Researcher: What are the target and the starting design?

Modeller: The target is nucleoside 2-deoxyribosyltransferase: MNNNLIYICSPYRGEVERNLEYARELTRLALDNSFVPITPHLYLTQVVNDEDRRERERGMSAGKELLQHCKYILIGSRYGLSEGMLEEIKLAMQYEKIELAPSKDGKLIVVYGGQQE

The binder is a nanobody, starting as: QVQLQESGGGLVQAGGSLRLSCAASGNTFGILLTGWYRQAPGKEREFVAGINRFGRTFYADSVKGRFTISRDNAKNTVYLQMNSLKPEDTAVYYCAVNARLPGDPSRSEDYWGQGTQVTVSS

Structure prediction before any mutation:
């Protein structure tokens, strides 16, 4: 069974427009590398009120469930790590998801240590 | 279970450096992520830096370039080297690990140290 689903882990809160553009960038990169990107903060945030605590928690729970079904994770650390990203990274480690990162030539490569950004 | 012992906190002038240590004991093979967090008075606890079992490091934006997390596997100890300290870095710093549960390795939990005070004076 071929699972090419990749979870896009990047920030949303704070600089929302900047963060959404970054999420789109990572999603495009995943598509360009023949992965199926799962980027919940590009669509769940359109249907839940992120300012309502209960709605935000439901959106985050849905994202975590989607992560469970992905074989891969792409961690976009350009703007640092948010608390939501940290929770997803912990789950990715627990579920043994394979981390990919962008290379300089626009490819995604497997990461087994030491990457800063 | 996992037990954590932090050390290295103290008082330092702005621009100075400190190195925090977090020694882990007990069932350390289950550790997936070791991190440093901090909490200043009246603020929520925030993530500072982390290192996973493969050596992959993560940083909060506010400390990137100034703080470095590293690990000594022989000593089961994780370090936070803090350079160019600012008064806003003043906080209690906590070490925490996310580790697989004994008896249910499909699940993990966080284990916390007691905290060490870092005070940066201007």
């Amino acid at each position: 069974m071929n699972n090419n689903l990749i979870y896009i882990c990047s920030p949303y809160r704070g600089e929302v427009e900047r963060n959404l553009e970054y999420a789109r960038e990572l999603t495009r990169l995943a598509l360009d590398n023949s992965f199926v990107p799962i980027t919940p903060h590009l669509y769940l945030t359109q249907v839940v009120n992120d300012e309502d605590r209960r709605e935000r928690e439901r959106g985050m729970s849905a994202g975590k469930e989607l992560l469970q079904h992905c074989k891969y994770i792409l961690i976009g650390s350009r703007y640092g790590l948010s608390e939501g990203m940290l929770e997803e990274i912990k789950l990715a480690m627990q579920y043994e998801k394979i981390e990919l990162a962008p290379s300089k030539d626009g490819k995604l490569i497997v990461v087994y240590g030491g990457q800063q950004e | 279970q996992v037990q954590l012992q932090e050390s290295g906190g103290g008082l330092v002038q702005a621009g100075g450096s400190l190195r925090l240590s977090c020694a882990a004991s007990g069932n350390t093979f289950g550790i997936l992520l070791t991190g440093w967090y901090r909490q200043a008075p009246g603020k929520e606890r925030e993530f500072v830096a982390g290192i996973n079992r493969f050596g992959r490091t993560f940083y909060a934006d506010s400390v990137k370039g100034r703080f470095t997390i590293s690990r000594d596997n022989a000593k089961n100890t994780v370090y936070l080297q803090m350079n160019s300290l600012k008064p806003e870095d003043t906080a209690v710093y906590y070490c925490a690990v996310n580790a697989r549960l004994p008896g249910d390795p499909s699940r993990s939990e966080d284990y916390w140290g007691q905290g060490t005070q870092v005070t940066v004076s201007s």

Numbering runs sequentially along each chain, with no antibody scheme. All structures and binding effects here are computed, and only experiments could confirm them.

Researcher: How does the nanobody sit?

Modeller: It covers a target helix and the neighbouring strands and loops. In CDR1, Leu32 rests on the target's Met93 and Gln94, and Leu33 on its Lys90. Framework residues Tyr37 and Phe47 meet the target's Leu86, with Phe47 also reaching Leu81. In CDR2, Phe54 lies against the target's Met93 and Tyr112, and Phe58 against its Ile75, Leu81 and Ile89. The binder's Arg56, Arg100 and Asp110 form salt bridges with the target's Glu99, Glu96 and Lys90, respectively.

Researcher: What happens in the first round, with L33I and R56W?

Modeller: The pair is predicted to weaken binding greatly. Originally, the binder's Leu33 touches the target's Lys90 and its Arg56 pairs with Glu99, but the variant has no reliable pose. Tryptophan cannot supply arginine's positive charge, and isoleucine branches closer to the backbone than leucine. Either could matter.

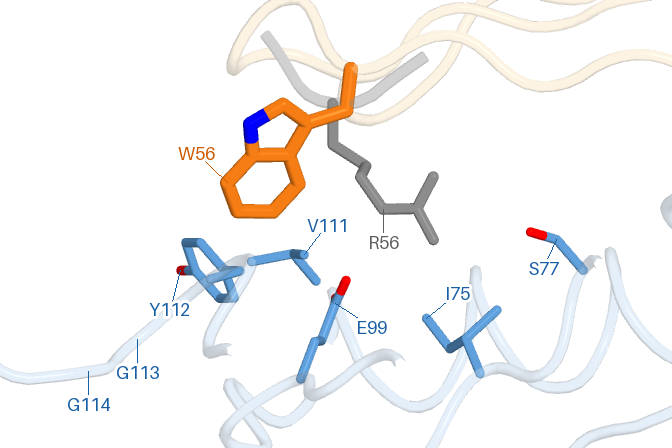
R56W near the target's Ile75, Glu99 and Val111, with the old side chain gray, the new one orange and target residues blue. Here and below, any dashes link polar atoms that lie close in one sampled model; the description keeps to bonds found in a majority of the models.

Researcher: And L33F with D110S?

Modeller: That variant is far less likely to bind than the starting design, by the model, and its placement is uncertain. Both original residues contact the target's Lys90. Serine removes the negative charge facing that lysine from CDR3, a plausible cost, though I cannot separate it from the effect of the added ring.

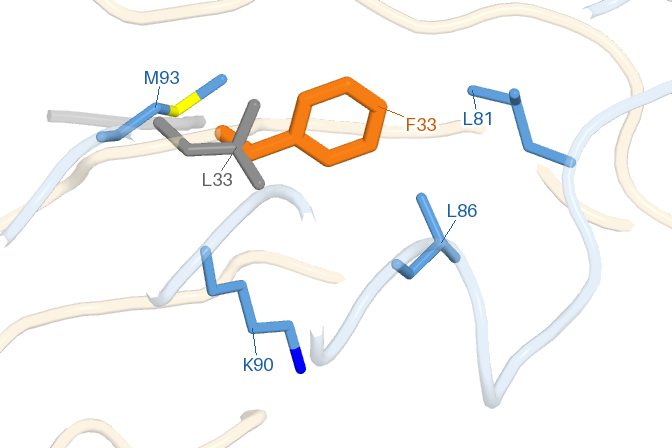
L33F beside the target's Leu81, Leu86, Lys90 and Met93.

Researcher: What about L33F, F54R and S108V together?

Modeller: They are predicted to diminish binding sharply. Besides enlarging the binder's residue 33, they replace the ring lying on the target's Met93 and Tyr112 and remove the CDR3 hydroxyl that hydrogen-bonds to its Gln94. No dependable pose emerges, so contacts cannot single out a cause.

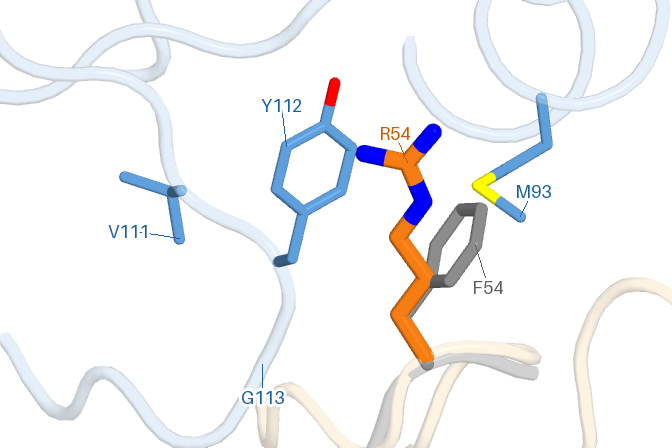
F54R laid onto the earlier design's pose, near the target's Met93 and Tyr112.

Researcher: Suppose F54R and S108V come with F29E.

Modeller: Again the edits are predicted to weaken binding greatly, so the starting design stays. The binder's residue 29, in CDR1, has no consistent target contact in either form. Arg54 keeps the target's Tyr112 but loses Met93, and Val108 rests on Gln94 without serine's hydrogen bond. The binder's Leu32 also leaves Gln94, and Phe47 loses a backbone hydrogen bond to the target's Glu83. These scattered losses may add up.

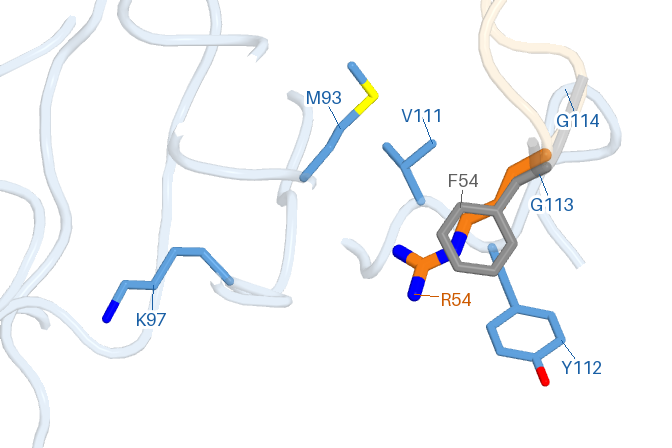
F54R near the target's Met93, Val111 and Tyr112.

Researcher: How do F54R, N98F and S106R fare?

Modeller: This combination is predicted to strengthen binding and becomes the best design so far. Arg54 again keeps only the target's Tyr112. In CDR3, Phe98 lies on the target's Lys90 as asparagine did, and Arg106 retains the backbone hydrogen bond to Gln94. The binder's Leu33 and Phe58 gain the target's Met93, and Tyr37 hydrogen-bonds to Lys90, although some other contacts go. A ring may suit lysine's hydrocarbon stem better than an amide does, but no single edit can take the credit.

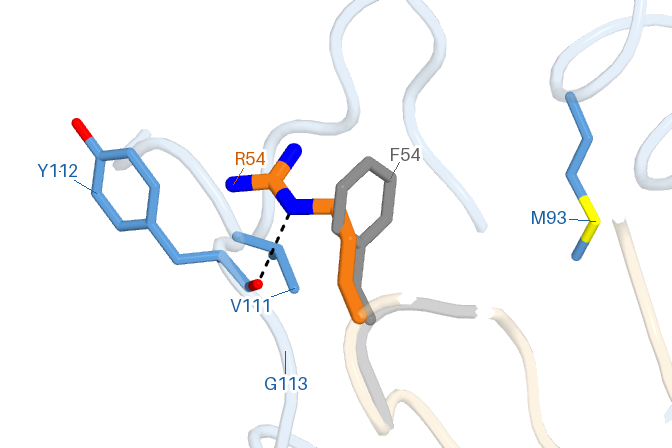
F54R alongside the target's Met93, Tyr112 and Gly113.

Researcher: What does S108V alone do to that design?

Modeller: It leaves the binder much less likely to bind, by the model. The binder's Ser108 both touches and hydrogen-bonds to the target's Gln94, whereas the valine variant cannot be placed with confidence. In this setting, the hydroxyl may help hold CDR3 against the helix.

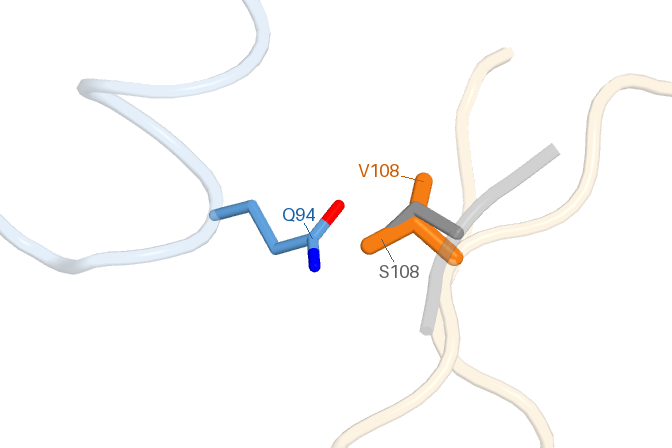
S108V laid onto the earlier design's pose, beside the target's Gln94.

Researcher: And S108V together with L33F?

Modeller: The pair is predicted to boost binding, and both edits carry forward. The pose shifts. The binder's residue 33 trades the target's Lys90 for Leu81 and Leu86 while keeping Met93, a hydrophobic patch well suited to phenylalanine. Val108 lies against the target's Lys90 and Gln94, with a backbone hydrogen bond to the latter. In CDR2, Asn52 gains a hydrogen bond to the target's Glu99, while Arg54 and Arg56 bond to the backbones of Val111 and Ile75, respectively.

Only L33F separates this from the previous round, so the ring seems to permit a pose that accommodates valine. Context matters, though: the third round had these same edits and Arg54, but lacked Phe98 and Arg106.

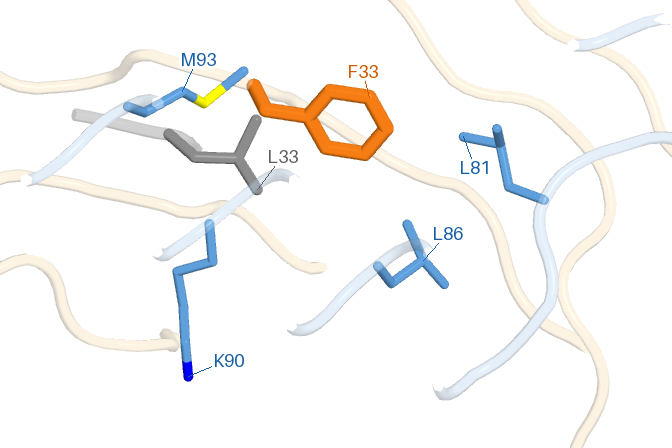
L33F among the target's Leu81, Leu86, Lys90 and Met93.

Researcher: What is the effect of R100Y?

Modeller: It is predicted to diminish binding severely compared with the best design so far. The binder's Arg100, in CDR3, pairs with the target's Glu96 and hydrogen-bonds to the backbone of Met93. Tyrosine only grazes the target's Glu96 and Tyr112. A new hydrogen bond from the binder's Arg53 to Tyr112 does not compensate, which suggests that this spot needs a long, positive hydrogen-bond donor.

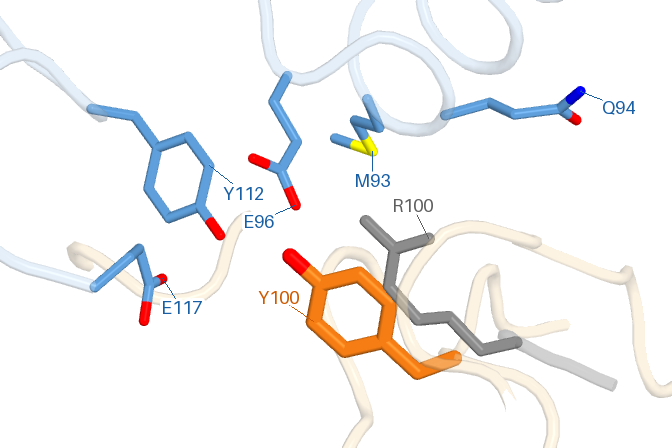
R100Y near the target's Met93, Glu96 and Tyr112.

Researcher: How about F33L, F58Y and Y59R?

Modeller: The set is predicted to weaken binding and is dropped. Back as leucine, the binder's residue 33 keeps the target's Met93 but loses Leu81 and Leu86. In CDR2, Tyr58 still touches the target's Ser77 and Leu81 and adds a hydrogen bond to Glu99, while Asn52 loses its own. Residue 59 only skims the target either way. The reduced hydrophobic coverage is a plausible cause, though it is not isolated.

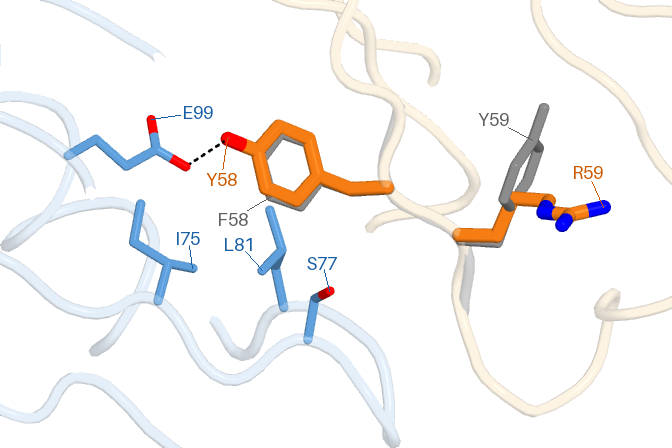
F58Y and Y59R near the target's Ser77, Leu81 and Glu99.

Researcher: What comes of F33Y with D110G?

Modeller: By the model, that binder is far less likely to bind. Its Tyr33 holds the target's Met93 but neither leucine, and Gly110 hardly reaches the target's Lys90, where aspartate made a salt bridge. The binder's Asn52 and Arg56 lose hydrogen bonds too. A hydroxyl may be unwelcome in the hydrophobic patch, but the missing charge could matter as much.

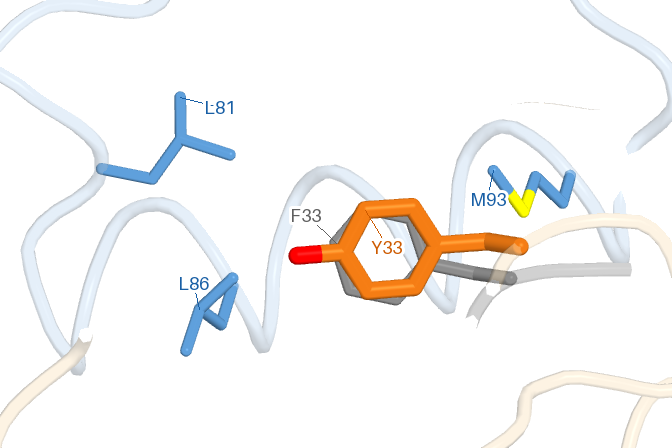
F33Y near the target's Leu81, Leu86 and Met93.

Researcher: And R54Y, R56K and F98S?

Modeller: Together they are predicted to diminish binding greatly. The binder's two arginines had bonded to the target's backbone, with Arg56 also pairing with Glu99, and Phe98 had covered the target's Leu86 and Lys90. Small, polar serine is unlikely to replace that cover, but without a trustworthy pose the blame cannot be divided.

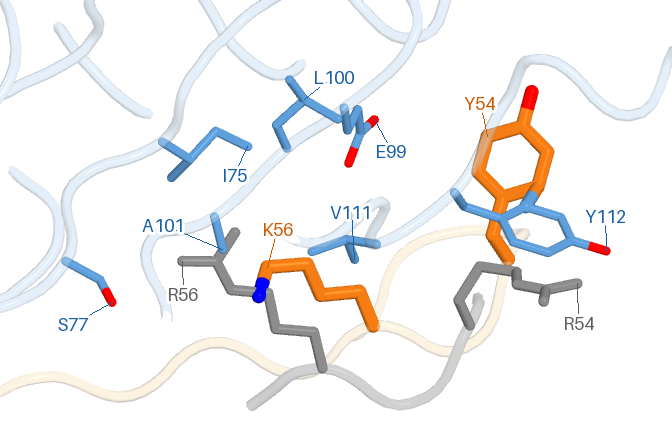
R56K and R54Y near the target's Ile75, Glu99, Val111 and Tyr112.

Researcher: What do L32R and F33V do?

Modeller: These edits are predicted to weaken binding substantially. Both original CDR1 residues touch the target's Met93, and Phe33 also reaches its Leu81 and Leu86. The variant has no settled placement. Arginine brings charge to a hydrophobic contact, and valine is probably too short to span the patch.

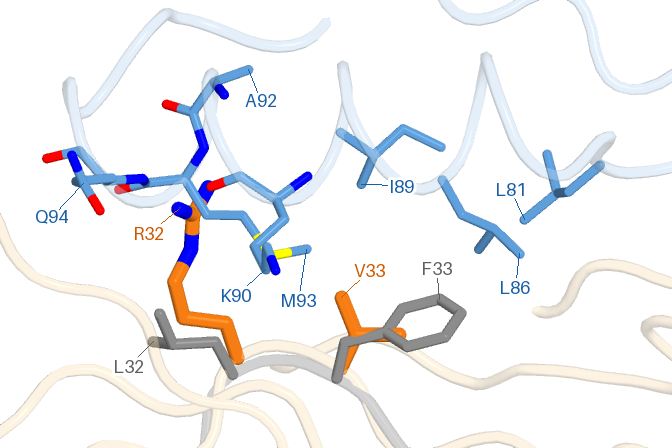
L32R and F33V laid onto the earlier design's pose, near the target's Leu81, Leu86 and Met93.

Researcher: What about N52S, R54F and V108S?

Modeller: The result is less likely to bind, by the model. The binder's Ser52 touches the target's Met93 instead of bonding to Glu99. Phe54 leaves the target's Val111, lies along Met93, Tyr112 and Gly113, and makes a backbone hydrogen bond with that glycine. Ser108 bonds to Gln94 but gives up Lys90. The binder's Phe33 also loses Met93, so the gains may come at the expense of better placed contacts.

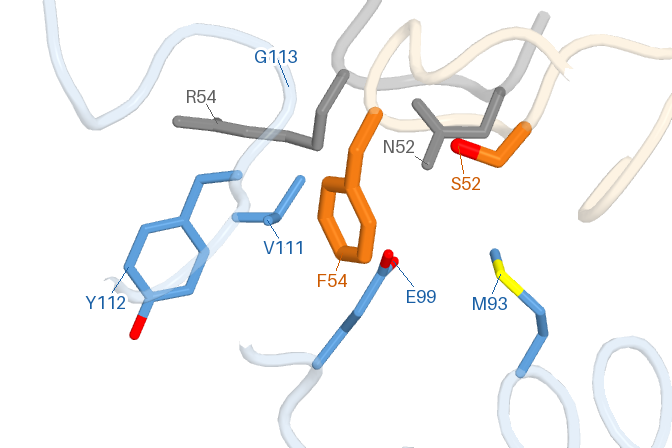
R54F and N52S near the target's Met93, Glu99 and Tyr112.

Researcher: How does R56A with V108Y compare?

Modeller: It is predicted to diminish binding, leaving the best design so far unchanged. The pose moves. The binder's Ala56 still touches the target's Val111 but loses both the Glu99 salt bridge and the bond to Ile75's backbone. Tyr108 keeps contact with the target's Gln94, without valine's backbone bond or its Lys90 contact. Lost polar anchoring at either position could be responsible.

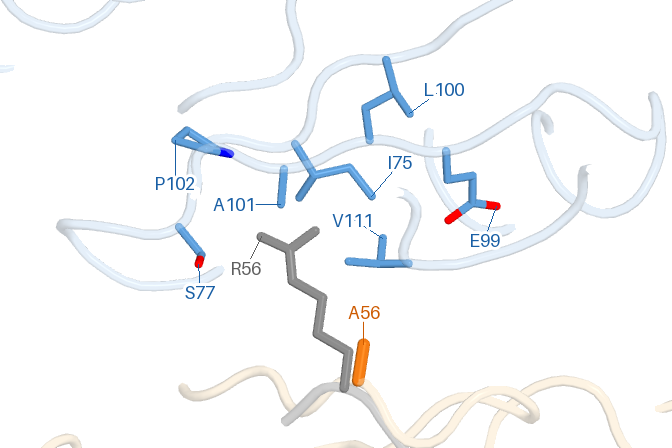
R56A near the target's Ile75, Glu99 and Val111.

Researcher: And R54A on its own?

Modeller: It is predicted to strengthen binding and gives a new best design so far. Alanine stays against the target's Tyr112 while giving up arginine's packing and backbone hydrogen bond at Val111. The contacts do not explain the gain. Perhaps holding a long, flexible, charged side chain there costs more than it returns.

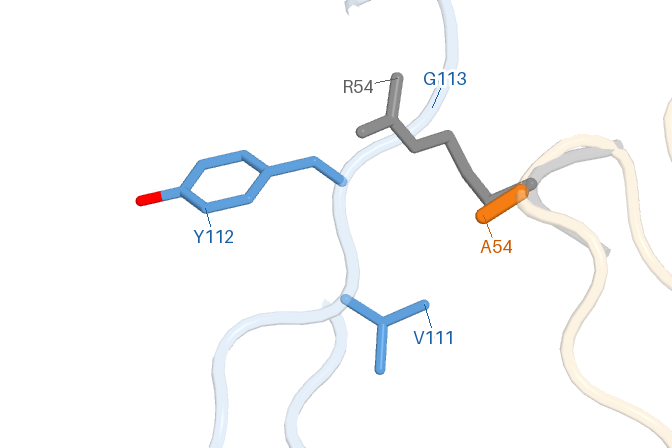
R54A beside the target's Val111, Tyr112 and Gly113.

Researcher: What does R56K do to this design?

Modeller: It is predicted to weaken binding drastically, despite preserving the charge. The binder's Arg56 pairs with the target's Glu99, bonds to Ile75's backbone and lies against Ala101 and Val111. Lysine merely brushes the target's Val110 in a shifted pose, and the binder's Phe33, Asn52 and Phe58 lose contacts. Arginine's flat, branched tip can donate hydrogen bonds to separated partners, which probably makes it hard to replace.

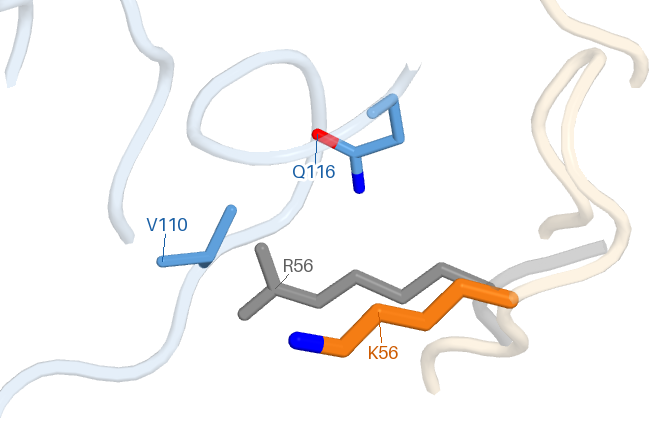
R56K near the target's Val110 and Gln116, with the old binder laid onto the new pose.

Researcher: And F33W, A54W and D110W?

Modeller: That variant is much less likely to bind, by the model. The pose shifts, and the binder's Trp33 meets the target's Gly80, Leu81 and Gln115, leaving Leu86 and Met93. Trp54 scarcely reaches Tyr112, and Trp110 rests on Leu86 in place of the Lys90 salt bridge. The binder's Phe47 loses both target leucines. The combined bulk may push the nanobody out of position.

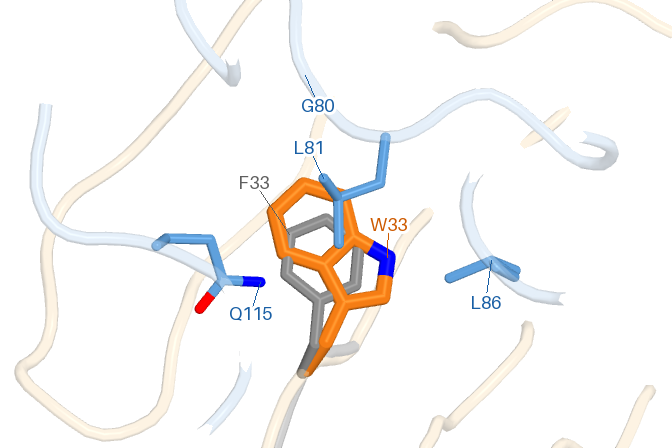
F33W near the target's Gly80, Leu81, Leu86 and Gln115, with the old binder laid onto the new pose.

Researcher: Which design is best overall?

Modeller: The one from the R54A round, carrying L33F, F54A, N98F, S106R and S108V relative to the start. It is far more likely to bind than the starting design, by the model, and its predicted interface is confident. Its sequence is: QVQLQESGGGLVQAGGSLRLSCAASGNTFGILFTGWYRQAPGKEREFVAGINRAGRTFYADSVKGRFTISRDNAKNTVYLQMNSLKPEDTAVYYCAVFARLPGDPRRVEDYWGQGTQVTVSS

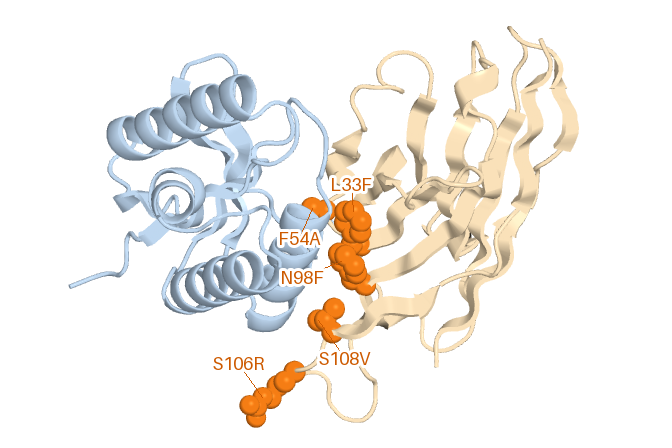
The final complex, with the target pale blue, the binder pale orange and side chains that differ from the start as orange spheres.

Researcher: So what does this target want from a binder?

Modeller: The predictions favor hydrophobic cover over the target's Leu81, Leu86, Met93 and the stem of Lys90. The binder's Phe33 and Phe98 supply it, supported by Leu32, Tyr37, Phe47 and Phe58, with Val108 favored only in the company of both new rings. Around that patch, they favor arginine at binder positions 56 and 100, each reaching a target glutamate and the backbone, with Asp110 facing the target's Lys90 and Asn52 bonding to its Glu99. At binder position 54, small alanine is preferred to arginine.

They argue against lysine at binder position 56 and tyrosine at 100. Removing the charge at 110 or replacing Phe33 with something smaller, larger or more polar also looks unfavorable, though that evidence comes only from combined edits.